User: The target is an antibiotic biosynthesis monooxygenase from Acetobacteraceae: MAGELTVIAELSIPPENREKFLEMCAYDSKHSNADEPDCHSFDVMTSNEDPNLIVLVEIYRDQAAFDVHLKTPHFQKFAEAVKTLGAKENNVRFFTRTAP

The starting binder is a nanobody, numbered sequentially: QVQLVESGGGLVQAGGSLRLSCAASGRSFSSYQFGWFRQAPGKEREFVAAINVPIGDTYYADSVKGRFTISRDNAKNTVYLQMNSLKPEDTAVYYCAAIGIYAPLTPDEEDYDYWGQGTQVTVSS

Predicted structure:
């Protein structure tokens, strides 16, 4: 509800690494939802217009919960995949939920 | 997109101290990791220190450990490099650089996407 932190990350991926990258996104999503009590959701989306554009929509209780996420083993494995698969972090934005 | 402006450079005697500032403008200061690099005349640019802004983890080149401290002020969107016990070999142009938080913290300059214009530090004997 009010005060929740939403993180919206937009990433581009070289076409040859797209499937492996999506597997790593799903891995990070699965463990974030399962292992982090204060990760409220972690959704992985692909663009209908650009198949190599991936968006992560992550909702956390607050900033401290996101900081915990950044220290998890599953995030560290995902971050290494971002580097090794040549993903480009186009934009990361932070929002505070005001409604519902 | 982040724009970086370094300041605080100048002339200082060996053994002295300086604090460099890297003011970040644009959106999402907390979505970046920051590094300091330096380039002495006629030499390749080299890593100095890095910080992951959200969690505060830091990383230092061996040549500056114990003398330099990287830090952040989130309210001012600024990263600092406190340089103590300065030596003539610390003379260089110092650059602030940034990379996104979804990447590992790295000393490799080719991994950084955004760069400042640099600030000159001169340490006299």
């Amino acid at each position: 509800m009010a005060g929740e932190l939403t993180v919206i990350a937009e990433l581009s991926i070289p076409p040859e690494n797209r499937e492996k990258f999506l597997e790593m996104c799903a891995y990070d999503s699965k463990h974030s939802n399962a292992d982090e009590p204060d990760c409220h959701s972690f959704d992985v989306m692909t663009s209908n217009e650009d198949p190599n554009l991936i968006v992560l929509v992550e909702i956390y209780r607050d900033q401290a919960a996101f900081d915990v996420h950044l220290k998890t083993p599953h995030f560290q494995k995902f971050a290494e995949a971002v580097k090794t698969l040549g993903a480009k972090e186009n934009n990361v934005r932070f929002f505070t939920r005001t409604a519902p | 997109q982040v724009q970086l402006v370094e300041s605080g450079g100048g002339l200082v005697q060996a053994g002295g101290s300086l604090r460099l500032s890297c003011a970040a403008s644009g959106r999402s200061f907390s979505s970046y990791q920051f590094g300091w690099f330096r380039q002495a005349p006629g030499k390749e640019r080299e890593f100095v220190a890095a910080i992951n802004v959200p969690i505060g983890d830091t990383y230092y080149a061996d040549s500056v450990k114990g003398r330099f401290t990287i830090s952040r002020d989130n309210a001012k969107n600024t990263v600092y490099l406190q340089m103590n016990s300065l030596k003539p070999e610390d003379t260089a142009v110092y650059y602030c650089a940034a990379i996104g938080i979804y990447a590992p913290l790295t000393p490799d300059e080719e991994d950084y996407d955004y760069w400042g214009q640099g600030t000159q530090v001169t340490v006299s004997s």

Expert: All structures and binding effects here are model predictions, and experiments might show something different.

User: Describe the change in predicted affinity with threonine in place of the binder's Ser28, a CDR1 residue that grazes target Val92 and Phe94.

Expert: Predicted affinity holds steady. Threonine rests against Phe94, but its extra methyl apparently adds little. The starting design remains the template.

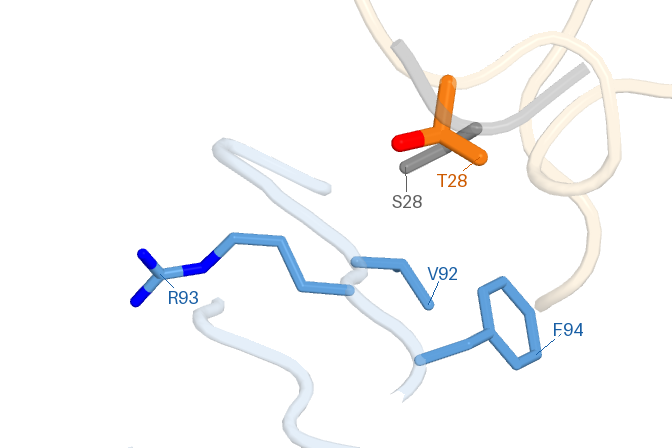
Threonine at 28 near target Val92 and Phe94, with the old side chain gray, the new one orange and target residues blue. These views use one predicted model apiece and draw its polar contacts as dashes; the text goes by what most predictions agree on, which may be fewer bonds.

User: Does the binder gain or lose affinity with arginine in place of Ser30, which brushes target Phe94?

Expert: Neither, in the predictions. Arginine reaches target Gln63 and hydrogen-bonds to it, perhaps only repaying the cost of ordering a flexible side chain. The template stays.

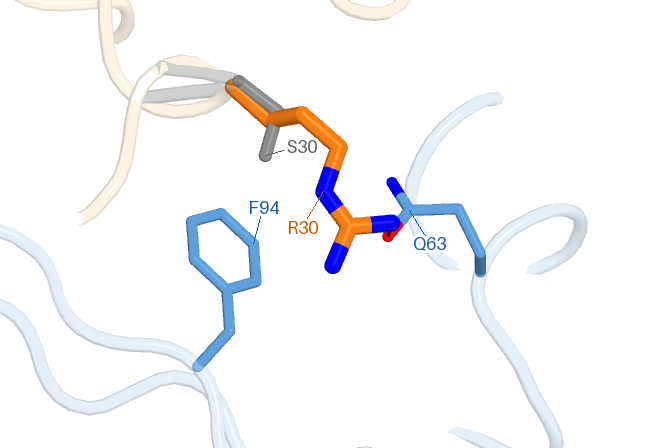
Arginine at 30 with target Gln63 and Phe94.

User: In CDR2, Pro54 touches target Leu70. In CDR3, Tyr102 sits among target Ala9, Leu56, Phe75, Phe78 and Val92 and hydrogen-bonds to Glu58. Would lysine in place of Pro54 and phenylalanine in place of Tyr102 destabilise the complex?

Expert: Yes, it is predicted to be less stable, so both are dropped. Lysine trades Leu70 for target Gln63 and Phe66. Phenylalanine fills the pocket but has no hydroxyl for Glu58, a plausible cost, though lysine may share the blame.

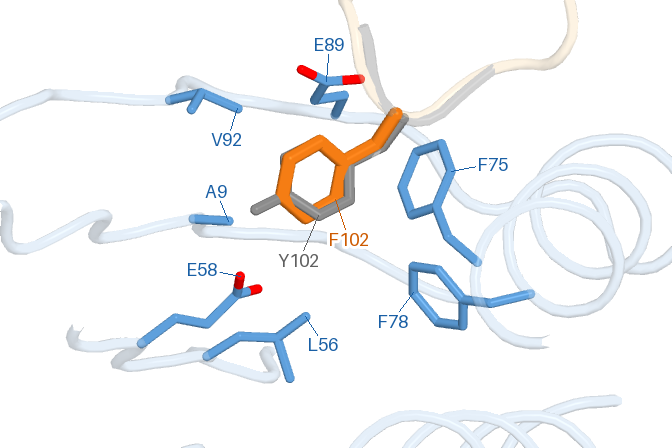
Phenylalanine at 102 among target Leu56, Glu58, Phe75 and Phe78.

User: In CDR3, Gly100 skims target Glu89, and Pro104 lies against target Ala79, Glu80 and Lys83. Does the binder stick better with leucine in place of Gly100 and arginine in place of Pro104?

Expert: No, predicted binding is far worse, and no reliable complex emerges. Replacing both glycine and proline may reshape the loop, but that is conjecture. Neither is kept.

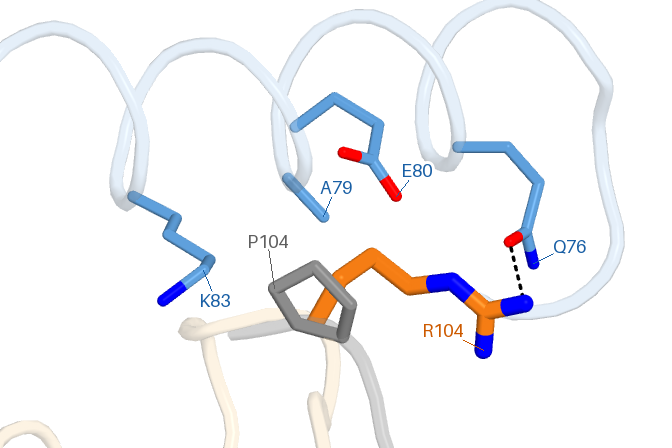
Arginine at 104 with target Ala79, Glu80 and Lys83.

User: Ser31 lies against target Val92 and Phe94. Does arginine in place of Ser31, with alanine in place of Gly100 beside target Glu89, reduce binding?

Expert: Yes, predicted binding drops sharply, and the binder cannot be placed with confidence. Arginine may be too large and charged for that hydrophobic patch, though alanine could contribute. The template stands.

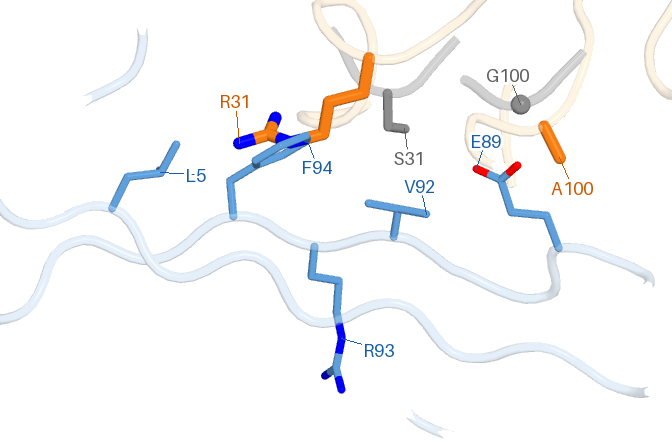
Arginine at 31 and alanine at 100, overlaid on the template's pose, near target Glu89, Val92 and Phe94.

User: CDR3's Asp111 and Asp113 form salt bridges with target Lys83 and Lys88, respectively. What's the verdict on asparagine in place of Asp111 and phenylalanine in place of Asp113?

Expert: Unfavourable, with weaker predicted binding, so neither stays. Asparagine hydrogen-bonds to Lys83, while phenylalanine finds no lasting partner. Giving up both negative charges opposite these lysines probably hurts.

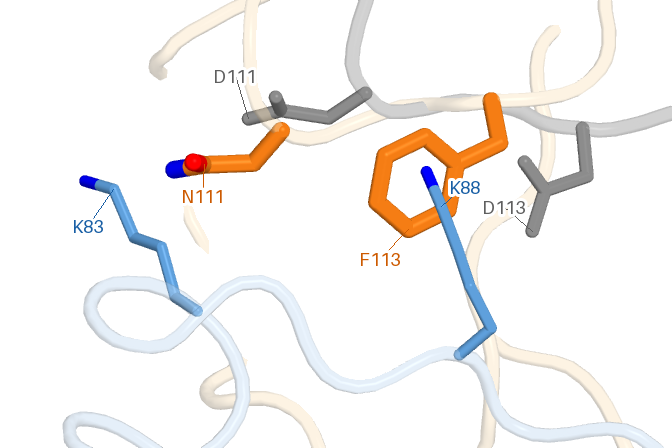
Asparagine at 111 and phenylalanine at 113 with target Lys83 and Lys88.

User: How does predicted affinity change with glycine in place of Ser28, at the edge of target Phe94, and glutamate in place of Asp111, the partner of target Lys83?

Expert: It falls steeply, and the binder's position becomes uncertain. Glutamate preserves the charge and glycine might loosen CDR1, but there are no dependable contacts to explain the drop. Both are discarded.

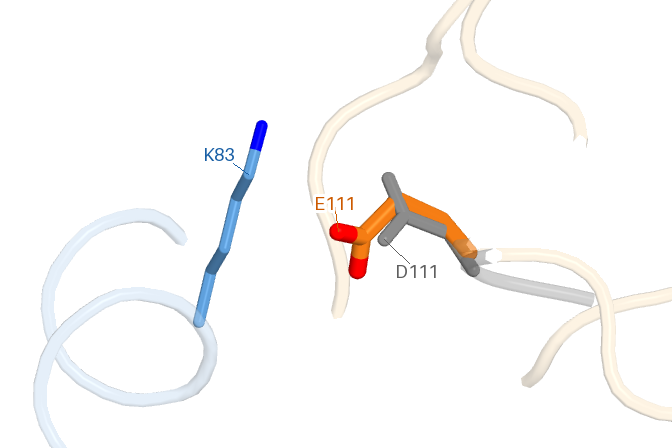
Glutamate at 111 with target Lys83.

User: Is affinity gained or lost with leucine in place of Pro104, on the target helix bearing Ala79, Glu80 and Lys83?

Expert: Neither; predicted affinity is about the same. Leucine keeps Ala79 and Glu80 and exchanges Lys83 for target Gln76, seemingly an even trade. Proline stays.

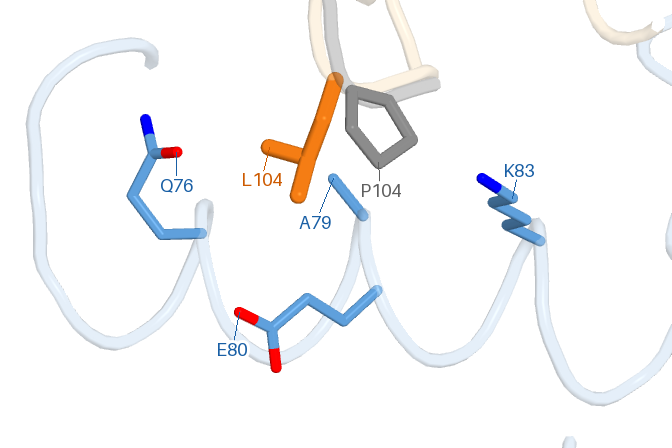
Leucine at 104 with target Gln76, Ala79, Glu80 and Lys83.

User: Would proline in place of Ser28, with its light touch on target Val92 and Phe94, destabilise the complex?

Expert: No, the complex is predicted to be stabilised. Proline packs against Phe94, and the binder's Arg27 gains a salt bridge with target Glu89 and contact with Asn91. Threonine also reached Phe94 without benefit, so proline's restraint of the loop may be what matters. This candidate becomes the template.

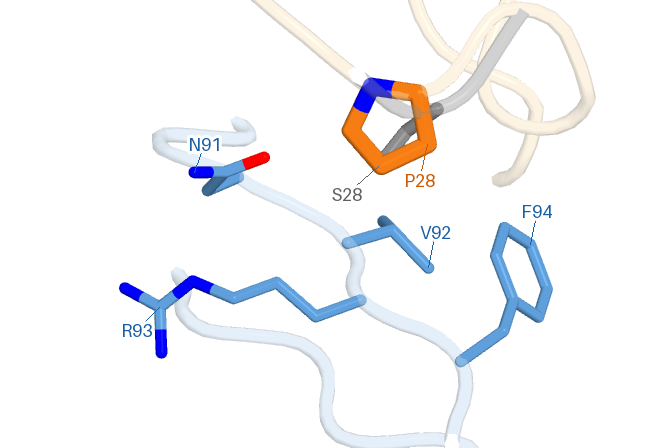
Proline at 28 near target Asn91, Val92 and Phe94.

User: Pro54 touches target Leu70, and CDR3's Ala103 only just reaches target Ala79. Do asparagine in place of Pro54 and methionine in place of Ala103 make the binder stick better?

Expert: Yes, predicted binding improves, and both join the template. Asparagine keeps Leu70, while methionine extends to target Val82 and Lys83. The binder's Arg27 leaves Glu89 and hydrogen-bonds to target Asn91. Methionine's added nonpolar contact is a plausible cause, but neither mutation is seen alone.

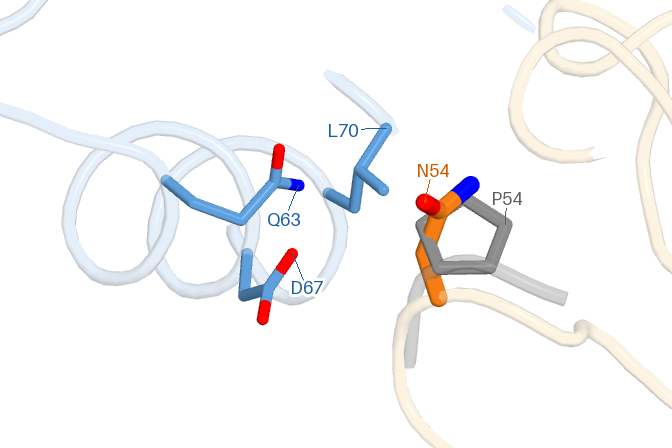
Asparagine at 54 with target Gln63, Asp67 and Leu70.

User: Arg27 now hydrogen-bonds to target Asn91 and the Asn90 backbone, and Pro104 touches target Ala79 and Lys83. Do leucine in place of Arg27 and alanine in place of Pro104 reduce binding?

Expert: Yes, predicted binding weakens, so the template is unchanged. Leucine makes no stable contact, and binder residues 28, 30 and 31 come off target Phe94. Alanine gains a backbone hydrogen bond to Ala79 but loses Lys83. Either mutation could be responsible.

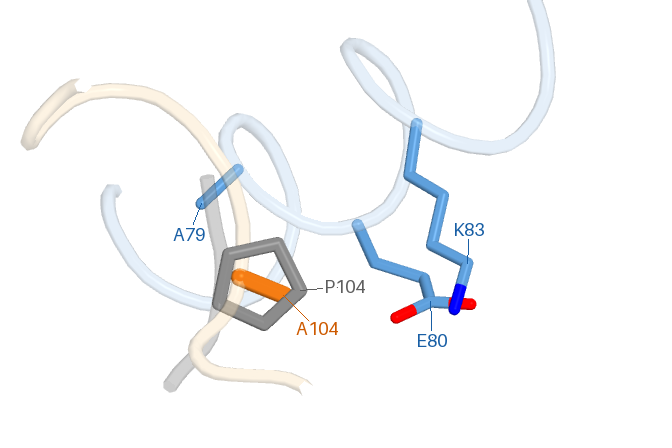
Alanine at 104 with target Ala79, Glu80 and Lys83.

User: What's the verdict on isoleucine in place of Pro28, against target Phe94, with serine in place of Asn54, against target Leu70?

Expert: Unfavourable in the predictions, and neither is adopted. Isoleucine still touches Phe94, but the binder's Arg27 loses target Asn91, consistent with proline bracing the loop. Serine gives up Leu70 for hydrogen bonds to target Gln63 and Asp67, which may also cost something.

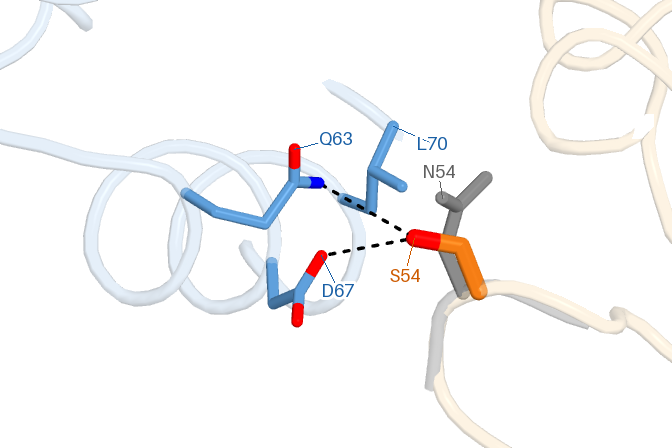
Serine at 54 with target Gln63, Asp67 and Leu70.

User: Describe the effect of tyrosine in place of Asp111, which both packs and pairs with target Lys83.

Expert: Predicted affinity holds steady. Tyrosine lies against Lys83, and the salt bridges from binder positions 108 and 111 disappear. Ring packing along the lysine may compensate. Aspartate stays.

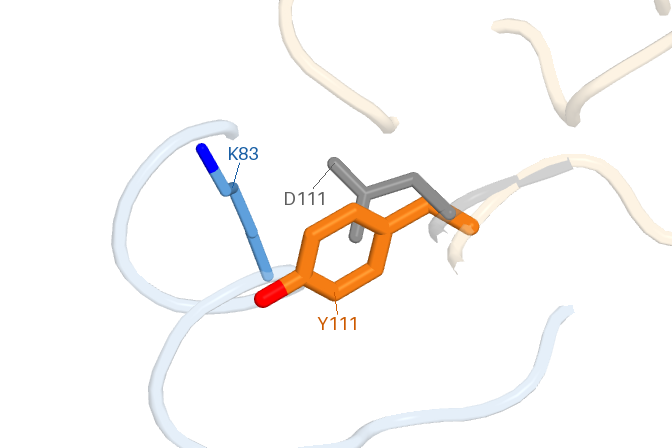
Tyrosine at 111 with target Lys83.

User: CDR3's Ile101 touches target Leu70 and makes a backbone hydrogen bond to Glu89. Is affinity gained or lost with tyrosine in place of Ile101 and asparagine in place of Arg27, the partner of target Asn90 and Asn91?

Expert: Much predicted affinity is lost, so both are dropped. Tyrosine adds target Phe66, Phe75 and Val92 but loses the Glu89 bond, and asparagine shifts to target Phe94. The bulky ring may displace CDR3, though its effect is not isolated.

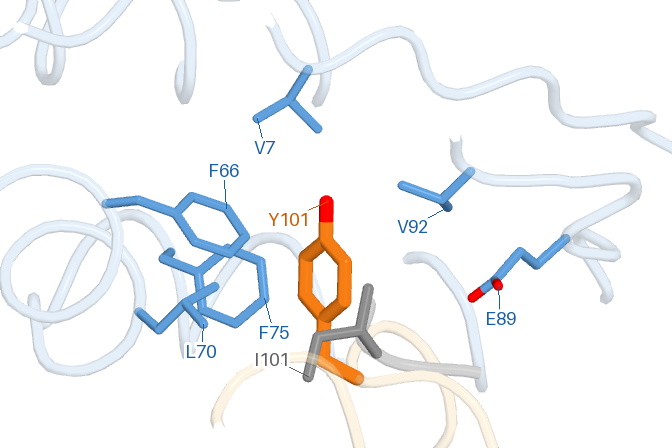
Tyrosine at 101 among target Phe66, Leu70, Phe75, Glu89 and Val92.

User: Would valine in place of Arg27, again next to target Asn90 and Asn91, destabilise the complex?

Expert: No, predicted stability stays about the same. Valine has no steady partner, and binder residues 28 and 31 leave target Phe94, but Ser31 and Met103 gain hydrogen bonds to target Val92 and Glu89. Arginine stays, yet looks dispensable, which casts more suspicion on the earlier Ala104 and Tyr101.

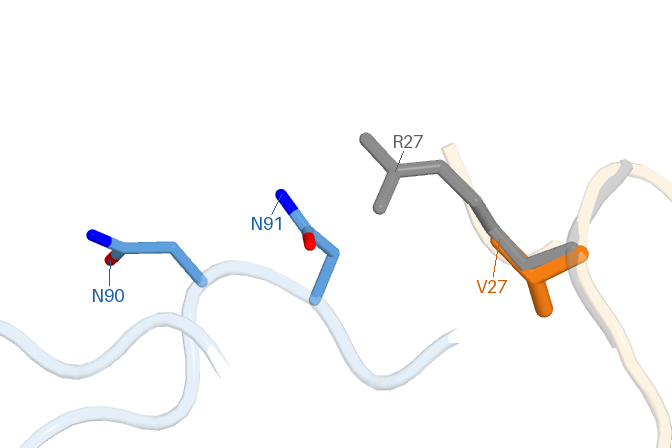
Valine at 27 with target Asn90 and Asn91.

User: Ser30 now touches target Phe94, and Ser31 touches target Val92 and Phe94. Does the binder stick better with arginine in place of Ser30 and alanine in place of Ser31?

Expert: Yes, predicted binding improves, making this the template. Both keep those contacts, arginine and the binder's Asn54 hydrogen-bond to target Gln63, and Met103 gains a backbone bond to target Glu89. Alanine plausibly suits the hydrophobic patch better than serine. Arginine alone was neutral, but on a different template, so the credit remains uncertain.

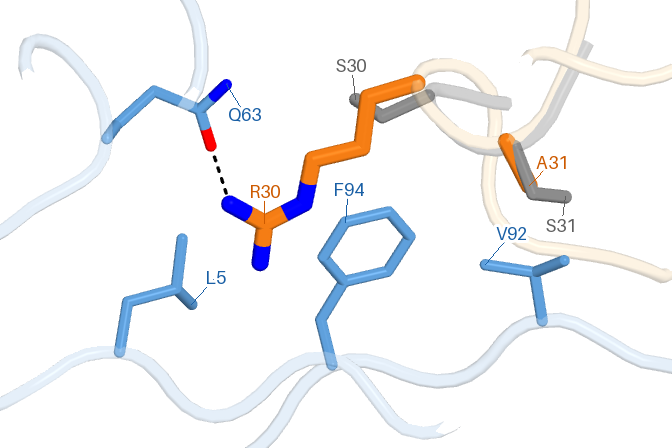
Arginine at 30 and alanine at 31 with target Gln63, Val92 and Phe94.

User: CDR2's Ile55 touches target Asp67, Leu70 and Lys71, and Tyr102 fills the pocket at target Glu58. Do phenylalanine in place of Ile55 and methionine in place of Tyr102 reduce binding?

Expert: Yes, predicted binding falls, and neither is retained. Phenylalanine loses Asp67. Methionine reaches target Leu11 but loses Glu58, Phe75 and Val92. This again suggests the pocket prefers tyrosine, although a second mutation clouds the comparison.

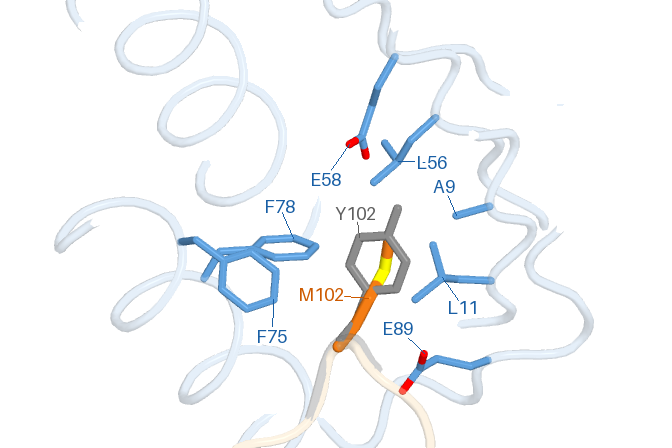
Methionine at 102 among target Leu11, Glu58, Phe75 and Phe78.

User: What's the verdict on serine in place of Gly100, which grazes target Glu89?

Expert: Neutral, with predicted binding about unchanged. Serine contacts Glu89, perhaps offsetting the loss of backbone bonds to it from the binder's Ile101 and Tyr102. Glycine stays, though the position appears to tolerate a small side chain.

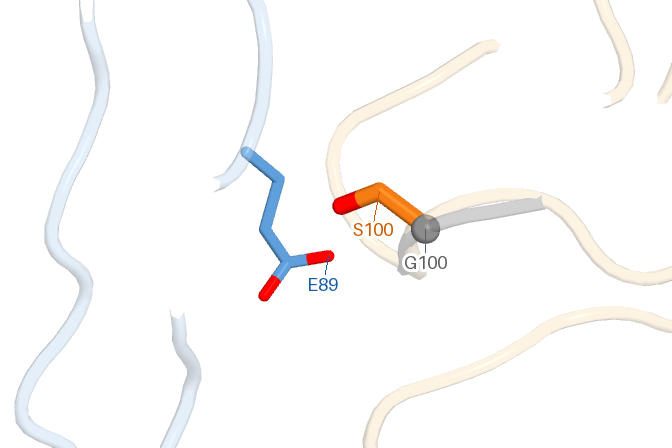
Serine at 100 with target Glu89.

User: Which design is best overall, and what does this target want?

Expert: The best carries Pro28, Arg30, Ala31, Asn54 and Met103. It has a confidently modelled interface and is predicted to bind far better than the start: QVQLVESGGGLVQAGGSLRLSCAASGRPFRAYQFGWFRQAPGKEREFVAAINVNIGDTYYADSVKGRFTISRDNAKNTVYLQMNSLKPEDTAVYYCAAIGIYMPLTPDEEDYDYWGQGTQVTVSS

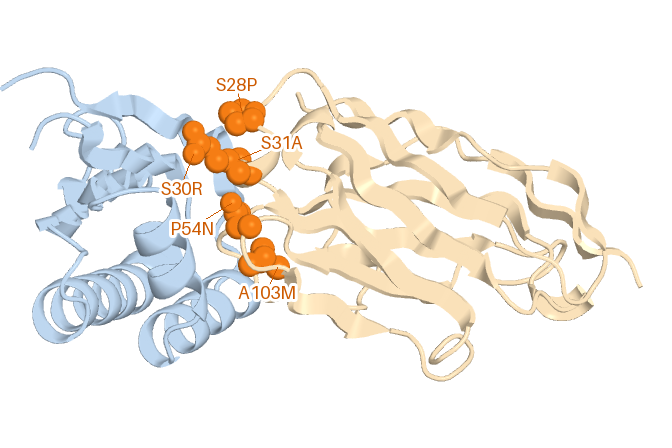
The final complex, with the target pale blue, the binder pale orange and the mutated side chains as orange spheres.

The predictions favor tyrosine at binder position 102, filling a hydrophobic pocket and hydrogen-bonding to target Glu58, with the backbone of residues 101 to 103 holding target Glu89. Around it, they favor isoleucines at 55 and 101 and asparagine at 54 on target Leu70, methionine at 103 against Val82 and Lys83, and proline or leucine at 104. In CDR1, they favor proline at 28 and a small residue at 31 on the target's Val92 and Phe94 patch, with arginine at 30 reaching Gln63. Acidic residues suit the target's lysines, though Asp111, like Arg27, can be replaced.

Judging from paired mutations, it seems best to avoid large side chains at 31, 100 and 101, arginine at 104, glycine at 28 together with glutamate at 111, replacing Tyr102, or neutralising both Asp111 and Asp113. Extra contacts alone often bring no predicted gain.